Our target is a bacterial arginine–tRNA ligase, the enzyme that attaches arginine to its tRNA, and the chain shown may be just one domain of it. The site is a largely helical surface, with nonpolar patches among charged side chains and a stretch of exposed loop.

The target sequence: MKLADLLDEALERARRLVAEKNPDMSADELENLAKVVGIGAVKYADLSKNRTTDYVFDWDNMLAFEGNTAPYMQYAYTRVLSVFRKAGIDENAMIDAPVVIAEDREAQLAARLLQFEETLSVVAREGTPHVMCAYLYDLAGLFSGFYEHCPILSAESEETRNSRLKLALLTAKTLKLGLDTLGIETVERM

The starting design, a 63-residue minibinder: MSLEDLYADSIEKLRRLAEDPDDEESFRDYVESVMSAEEMDELRRAVRRYAREKGLPPDFPLR

Predicted structure:
């Protein structure tokens, strides 16, 4: 299969996927979203493999919003942005928010966030983009567990809410920058 | 689009990181766009405080 045919297939599949999820989005916005998602999925599928491992293209897995895929990471990013939009809170207001850790899932997420610099250093030194992919996949999973079990907007106190908003913000910034090292764009909604 | 076109951005970013990991200004700017040194220290203290309160190992969950 030629590369052009591969990309055309990814783009067509991405168009169908994003149109289903965004029925009110304009045609121009849908086309841009489909391009970002489709190209990102192809890039990530290749970059996430150890080069010594054979792999088979699996269109459904590459474009899934779950598992080790670019759409999964992009989706996690958009979920954080949606929290801030729903709350009506400026992200910059959380820069100085204190972090208060009271749950295992908060601690696990925070500790994984702290490992971004070390991960980036390994990727730079070793030339191993799949290491960044593995980091991002683990981070997105920890965020998902945090999101489901540690209520953000209905937290029991303003201190806890602001701390959880801060953790979500740091997660979004880390996901965005990690994907940027792979040459993969984020989107604000999908 | 050629294969080189598809990965040009990815290759360039990885190349810059591989050639300049000791370029403190560029690498530090990249890292600090996520989390400042002060934010990192605060987060570290919060994790360690939690670990102490729960009787967890001092390097939990950094390993």
């Amino acid at each position: 299969m030629k590369l052009a045919d591969l990309l055309d297939e990814a783009l067509e599949r991405a168009r169908r996927l994003v149109a289903e999820k965004n029925p009110d989005m304009s045609a121009d916005e849908l086309e841009n979203l489909a391009k970002v998602v489709g190209i990102g999925a192809v890039k990530y599928a290749d970059l996430s493999k150890n080069r010594t491992t054979d792999y088979v293209f699996d269109w459904d897995n590459m474009l899934a919003f779950e598992g080790n895929t670019a759409p999964y990471m992009q989706y996690a990013y958009t979920r954080v942005l949606s929290v801030f939009r729903k709350a009506g809170i400026d992200e910059n207001a959380m820069i100085d928010a204190p972090v208060v850790i009271a749950e295992d899932r908060e601690a696990q997420l925070a500790a994984r966030l702290l490992q971004f610099e070390e991960t980036l250093s390994v990727v730079a030194r070793e030339g191993t983009p799949h290491v960044m992919c593995a980091y991002l996949y683990d981070l997105a999973g920890l965020f998902s567990g945090f999101y489901e079990h540690c209520p953000i907007l209905s937290a029991e106190s303003e201190e806890t809410r602001n701390s959880r908003l801060k953790l979500a913000l740091l997660t979004a910034k880390t996901l965005k920058l990690g994907l940027d090292t792979l040459g993969i764009e984020t989107v604000e909604r999908m | 689009m050629s294969l080189e076109d598809l990965y040009a951005d990815s290759i360039e970013k990885l190349r810059r990181l591989a050639e300049d990991p000791d370029d403190e200004e560029s690498f530090r700017d990249y890292v600090e766009s996520v989390m400042s040194a002060e934010e990192m220290d605060e987060l570290r203290r919060a994790v360690r405080r939690y670990a102490r309160e729960k009787g967890l190992p001092p390097d939990f969950p950094l390993r």

All structures and binding effects here are model predictions, and experiments might show something different.

The binder's first helix lies near the target's K43, D46 and D180, its second along L120 and L177, and its third across L114 and the loop around V99. Each trial changes the best design so far, which we call the template.

## Trial 1

With L3F + A18M + E39A + F60W, the modelled interface is essentially unchanged. The binder's F3 reaches beyond the target's L3 to its L6, D46 and F57, while binder M18 settles against target A124 and R125, and binder W60 against target D104 and A107. Binder A39 loses the salt bridge to the target's K166, but binder E42 picks one up. The extra contact brings no net gain, so we keep the starting template.

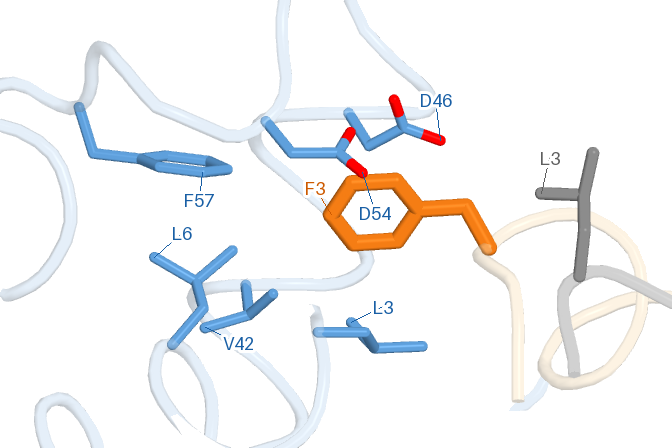
L3F near target L3, L6, D46 and F57, with the old binder laid onto the new pose; the old side chain is gray, the new one orange and target residues blue. These views use one predicted model apiece and draw its polar contacts as dashes; the text counts only contacts that most of the models share.

## Trial 2

L6F performs about as well as the template in silico. The binder's leucine rests on the target's K43, and the larger ring adds target L3, L7, I39 and V42. However, binder M1 and L3 lose their own contacts in that patch, so the ring may simply take over from its neighbors. It is not kept.

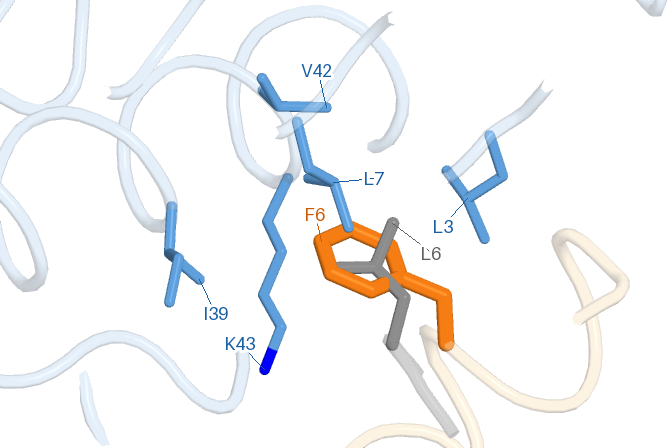
L6F with the target's L3, L7, I39, V42 and K43.

## Trial 3

D9S makes no real difference to the modelled interface. The binder's aspartate only grazes target K43 and G183, and serine makes no lasting contact. This charge seems to contribute little, and the template stands.

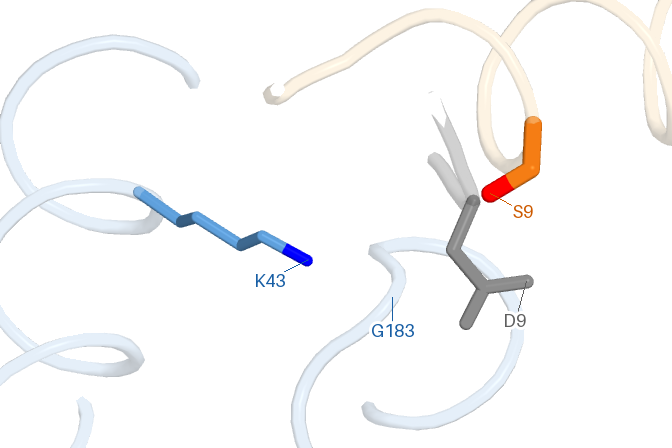
D9S with the target's K43 and G183.

## Trial 4

E39W underperforms in silico. The binder's tryptophan lies against target I95, K166 and L170, but cannot form glutamate's salt bridge with K166. Binder E42 takes up that bridge, just as it does alongside alanine in trial 1, so the lost charge is an incomplete explanation. The bulky ring may shift the binder, since its K13 also loses packing and a hydrogen bond at target D180. We keep the glutamate.

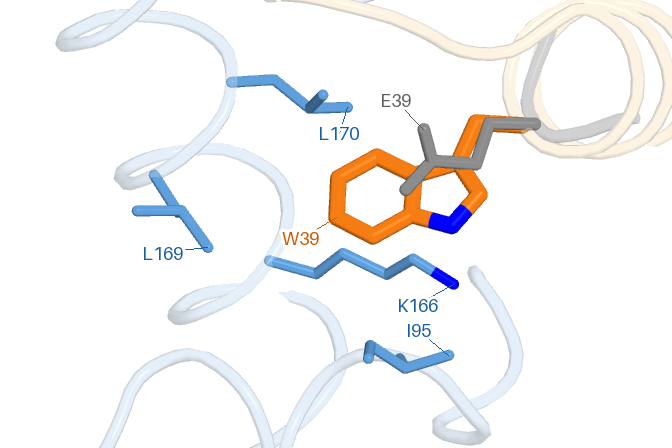
E39W with the target's I95, K166, L169 and L170.

## Trial 5

The modelled interface deteriorates sharply with S33Y + V34N + L43Y + Y50I. No reliable binding arrangement emerges, so we can reason only from the template. There, binder V34 sits among target F116, K173, T174 and L177, binder L43 against target V99, A110 and L114, and binder Y50 along the target's I101 loop. Putting polar groups into the first two spots and removing the ring from the third could all be costly, as could enlarging the binder's peripheral S33. We cannot separate these effects, and the set is discarded.

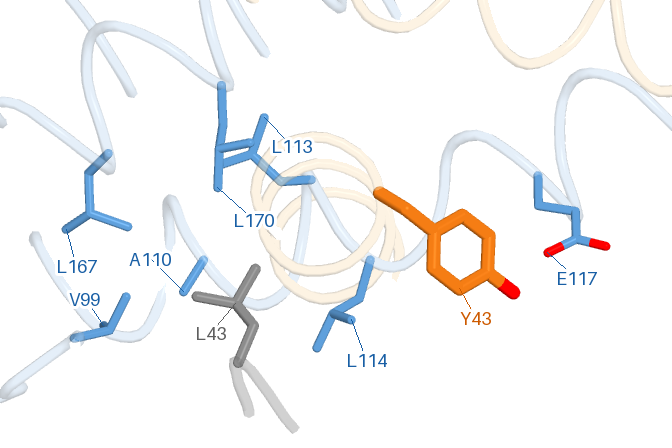
L43Y laid onto the earlier design's pose, with target residues including V99, A110, L114 and L170.

## Trial 6

Y7E + S10A + L14I + L17I comes out level with the template in silico. Binder position 7 loses its hydrogen bond to target D46, though the glutamate still touches L47 and reaches P129. Binder A10 cannot make serine's hydrogen bond to the backbone of target L182. Binder I14 extends from target V123 to A124 and T181, while binder I17 leaves target L120. Either these hydrogen bonds matter little or new packing offsets their loss. Nothing is carried forward.

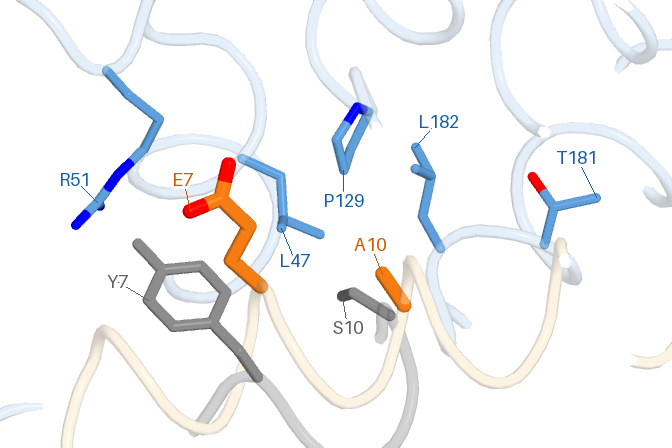
Y7E and S10A near target L47, R51, P129, T181 and L182, with the old binder laid onto the new pose.

## Trial 7

For L62Q, the modelled interface holds steady. The binder's leucine only brushes target A111, and glutamine finds no regular partner. There is apparently little to lose here, and we stay with the template.

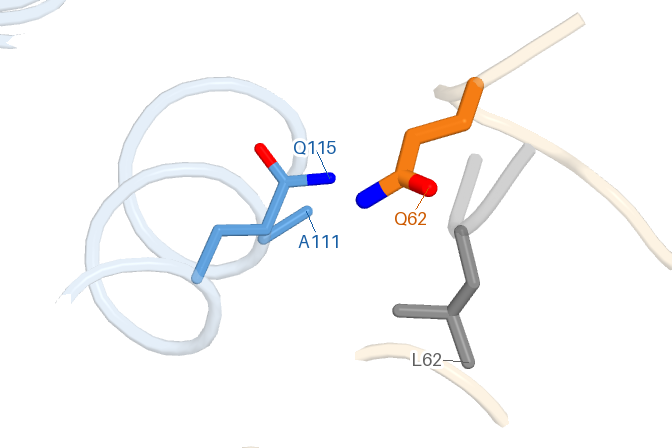
L62Q near target A111 and Q115, with the old binder laid onto the new pose.

## Trial 8

R63K neither outperforms nor underperforms the template in silico. Both side chains are positive, and both make only glancing contact with target Q115, as we might expect at the binder's very tip. Arginine stays.

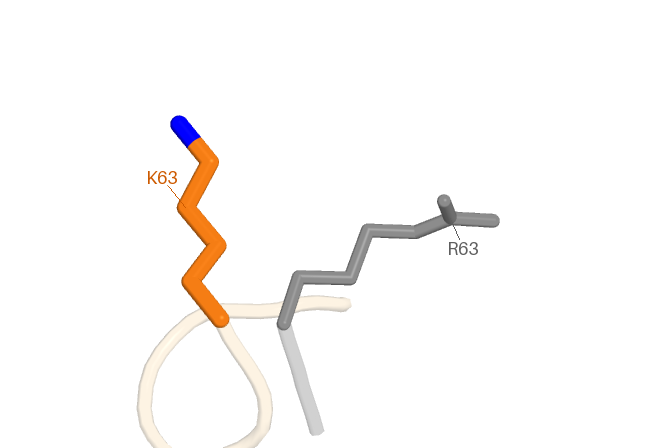
R63K, with no target residue close enough to be drawn.

## Trial 9

Y50F leaves the modelled interface much as it was. Removing the binder's hydroxyl removes hydrogen bonds to the side chain and backbone of target D104, yet the ring still lies along target I101, A102, E103, D104 and A107. That suggests the ring does the useful work. With no gain, the template keeps its tyrosine.

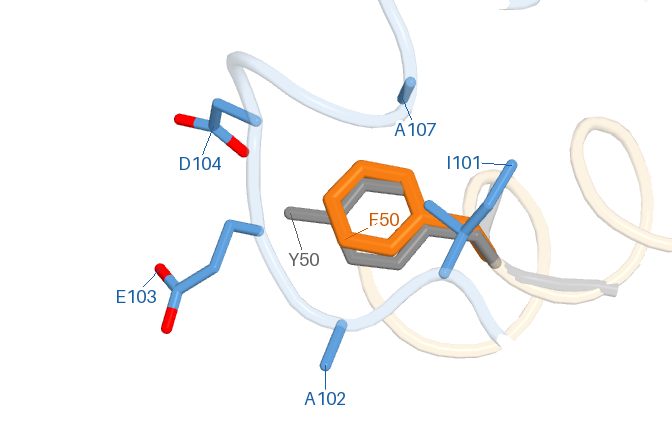
Y50F with the target's I101, A102, E103, D104 and A107.

## Trial 10

With S10G + L17G + P21E + M35T, the modelled interface deteriorates. Binder G10 loses the hydrogen bond to target L182, binder G17 leaves target L120, and binder T35 lacks methionine's reach to target L113 and L170. Binder position 21 stays clear of the target. Trial 6 tolerates the first two losses, which points toward the missing methionine or toward glycines loosening the helix, though neither is tested alone. The template stays.

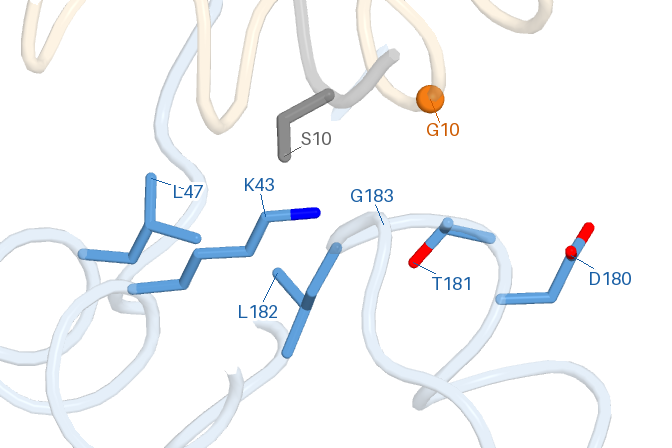
S10G with target residues including D180, T181, L182 and G183.

## Trial 11

L43F roughly matches the template in silico. The binder's ring retains leucine's contacts with target V99, A110 and L114, and adds K166, L167 and L170. Meanwhile, binder V34 loses contact with target F116 and its backbone hydrogen bond to K173. The pocket seems to accept a larger nonpolar group without rewarding it, so leucine remains.

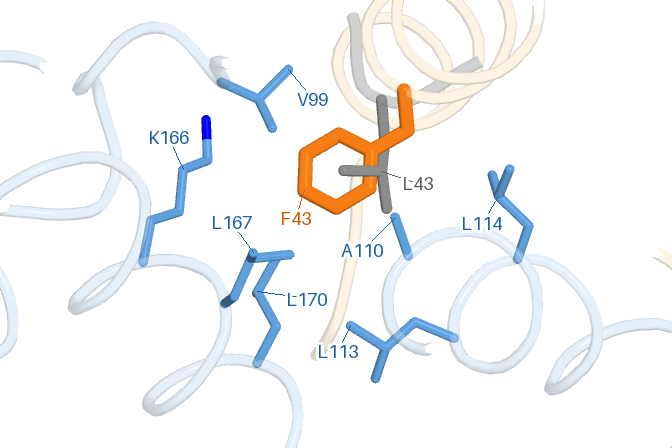
L43F with target residues including V99, A110, L114, K166, L167 and L170.

## Trial 12

L3R + D20I + V47I + Y50F outperforms the template in silico. Binder R3 still touches the target's L3 and adds a salt bridge to D46, although it also approaches the target's like-charged R51. Binder I47, one carbon larger than valine, covers target A111 as well as A110. Binder F50 keeps the ring contacts, and binder position 20 has no stable target contact before or after.

Since Y50F alone changes little, the gain plausibly comes from the other substitutions or their combination. It arrives even as binder K13 and Y30 lose hydrogen bonds to target D180. All four substitutions enter the new template.

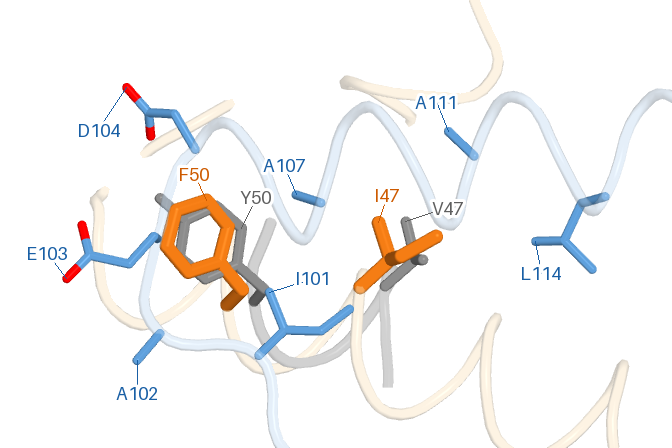
Y50F and V47I with target residues including I101, D104, A107, A111 and L114.

## Trial 13

K13Y + M35Y + E42F + A46V underperforms badly in silico. The model cannot place this binder with confidence. In the template, binder K13 forms a salt bridge with target D180, and binder E42 hydrogen-bonds to the backbone of target V99; the replacements can preserve neither interaction in that form. Binder M35 fits against target L113 and L170, and binder A46 against target V99 and I101, where added bulk may crowd the interface. No single cause is identifiable, and we keep none of the set.

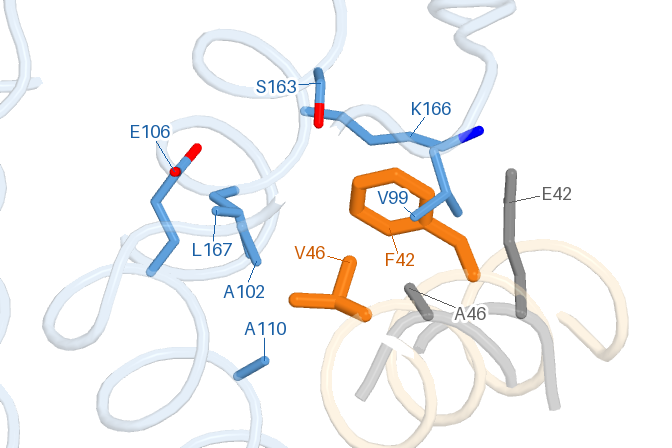
E42F and A46V with target residues including V99, A102, A110 and K166.

## Trial 14

Under L6I + F27A + I47T + F60M, the modelled interface deteriorates. Binder A27 scarcely reaches target E117, L120 and S121, which the phenylalanine covers along with A124. Binder T47, smaller and more polar than isoleucine, keeps target A110 but loses A111. Binder I6 trades target L3 for I39 and a backbone hydrogen bond to K43, while binder M60 gives up a faint contact with target A107. Lost packing at binder positions 27 and 47 is the likeliest explanation, and the template is retained.

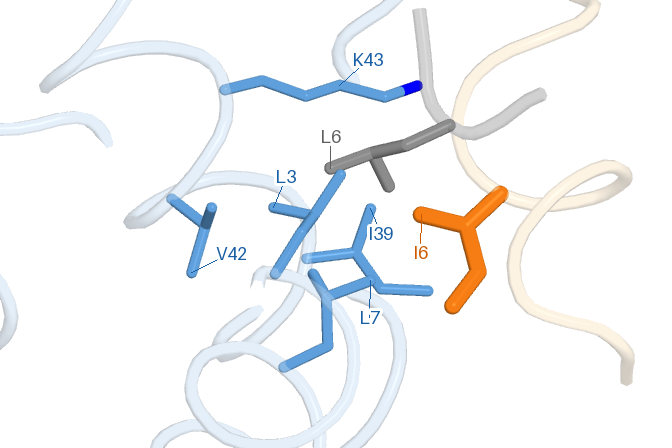
L6I with the target's L3, L7, I39, V42 and K43.

## Trial 15

L17A + F27D + E39N + F50K falls far below the template in silico. No trustworthy complex is predicted. In the template, binder L17 and F27 both cover target L120 and A124. Alanine shortens the first, and aspartate would put a negative charge beside target E117. Binder N39 cannot form a salt bridge with target K166, and binder K50 offers no flat ring to the target's I101 loop. These losses may compound one another, and we discard the set.

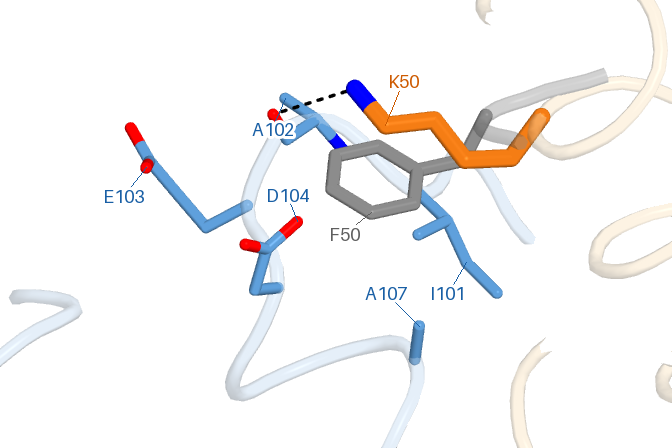
F50K with the target's I101, A102, E103, D104 and A107.

## Trial 16

F60L has no appreciable effect on the modelled interface. The binder's phenylalanine just skims target A107, and leucine makes no persistent contact. A salt bridge appears between binder D9 and target K43 without evident benefit. Position 60 looks peripheral, and the template stays.

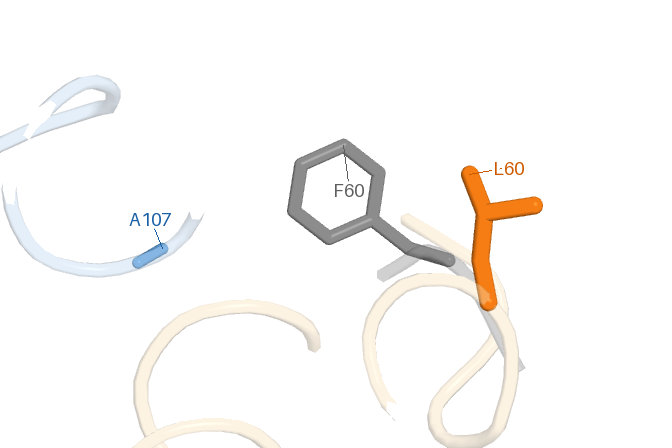
F60L with the target's A107.

## Trial 17

With P21G, the modelled interface improves. The binder's proline has no regular target contact, and glycine only brushes target A124, so direct contact does not explain the gain. Elsewhere, binder L17 reaches target T181 and binder V34 makes a backbone hydrogen bond to target K173, while binder F27 leaves target A124. Replacing rigid proline with flexible glycine at the end of the first helix may let the helices settle more comfortably. This substitution is carried forward.

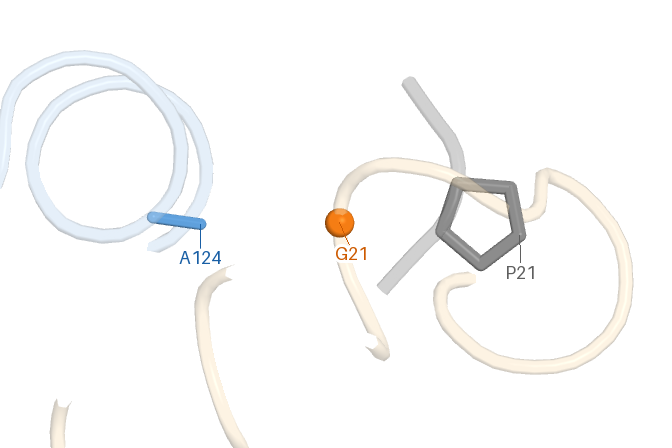
P21G near target A124, with the old binder laid onto the new pose.

## What the target wants

The best design carries L3R + D20I + P21G + V47I + Y50F. It far outperforms the starting design in silico, and its interface is predicted with confidence.

Its sequence: MSREDLYADSIEKLRRLAEIGDDEESFRDYVESVMSAEEMDELRRAIRRFAREKGLPPDFPLR

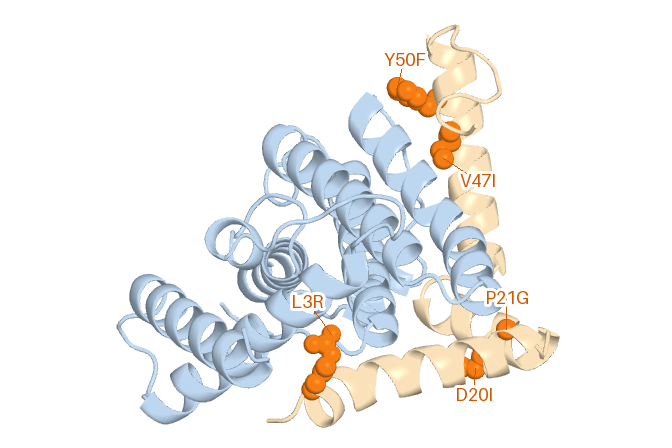
The whole final complex, with the target pale blue, the binder pale orange and side chains that differ from the start as orange spheres.

The predictions favor broad nonpolar coverage. On the binder, that means L17 and aromatic F27 and Y30 around target L120, V34 against target L177, and M35 against target L113 and L170. On its third helix, they favor leucine or phenylalanine at 43, a small residue at 46, isoleucine at 47 over target A110 and A111, and a ring at 50, with the hydroxyl optional. Much of this comes from contacts and grouped substitutions, so individual contributions remain uncertain.

Binder K13, R28 and E39 form predicted salt bridges with target D180, E117 and K166, respectively. The bridge from binder R3 to target D46 does not persist in the final model, so it is less secure. Away from the main contacts, the predictions favor glycine over proline at binder position 21, and are largely indifferent to the changes tried at 9, 60, 62 and 63.

They argue against tryptophan at binder position 39, against shrinking or polarizing several nonpolar contacts together, and against adding bulk at several close-fitting positions at once. For this target, a side chain that touches more residues does not necessarily bring better predicted binding.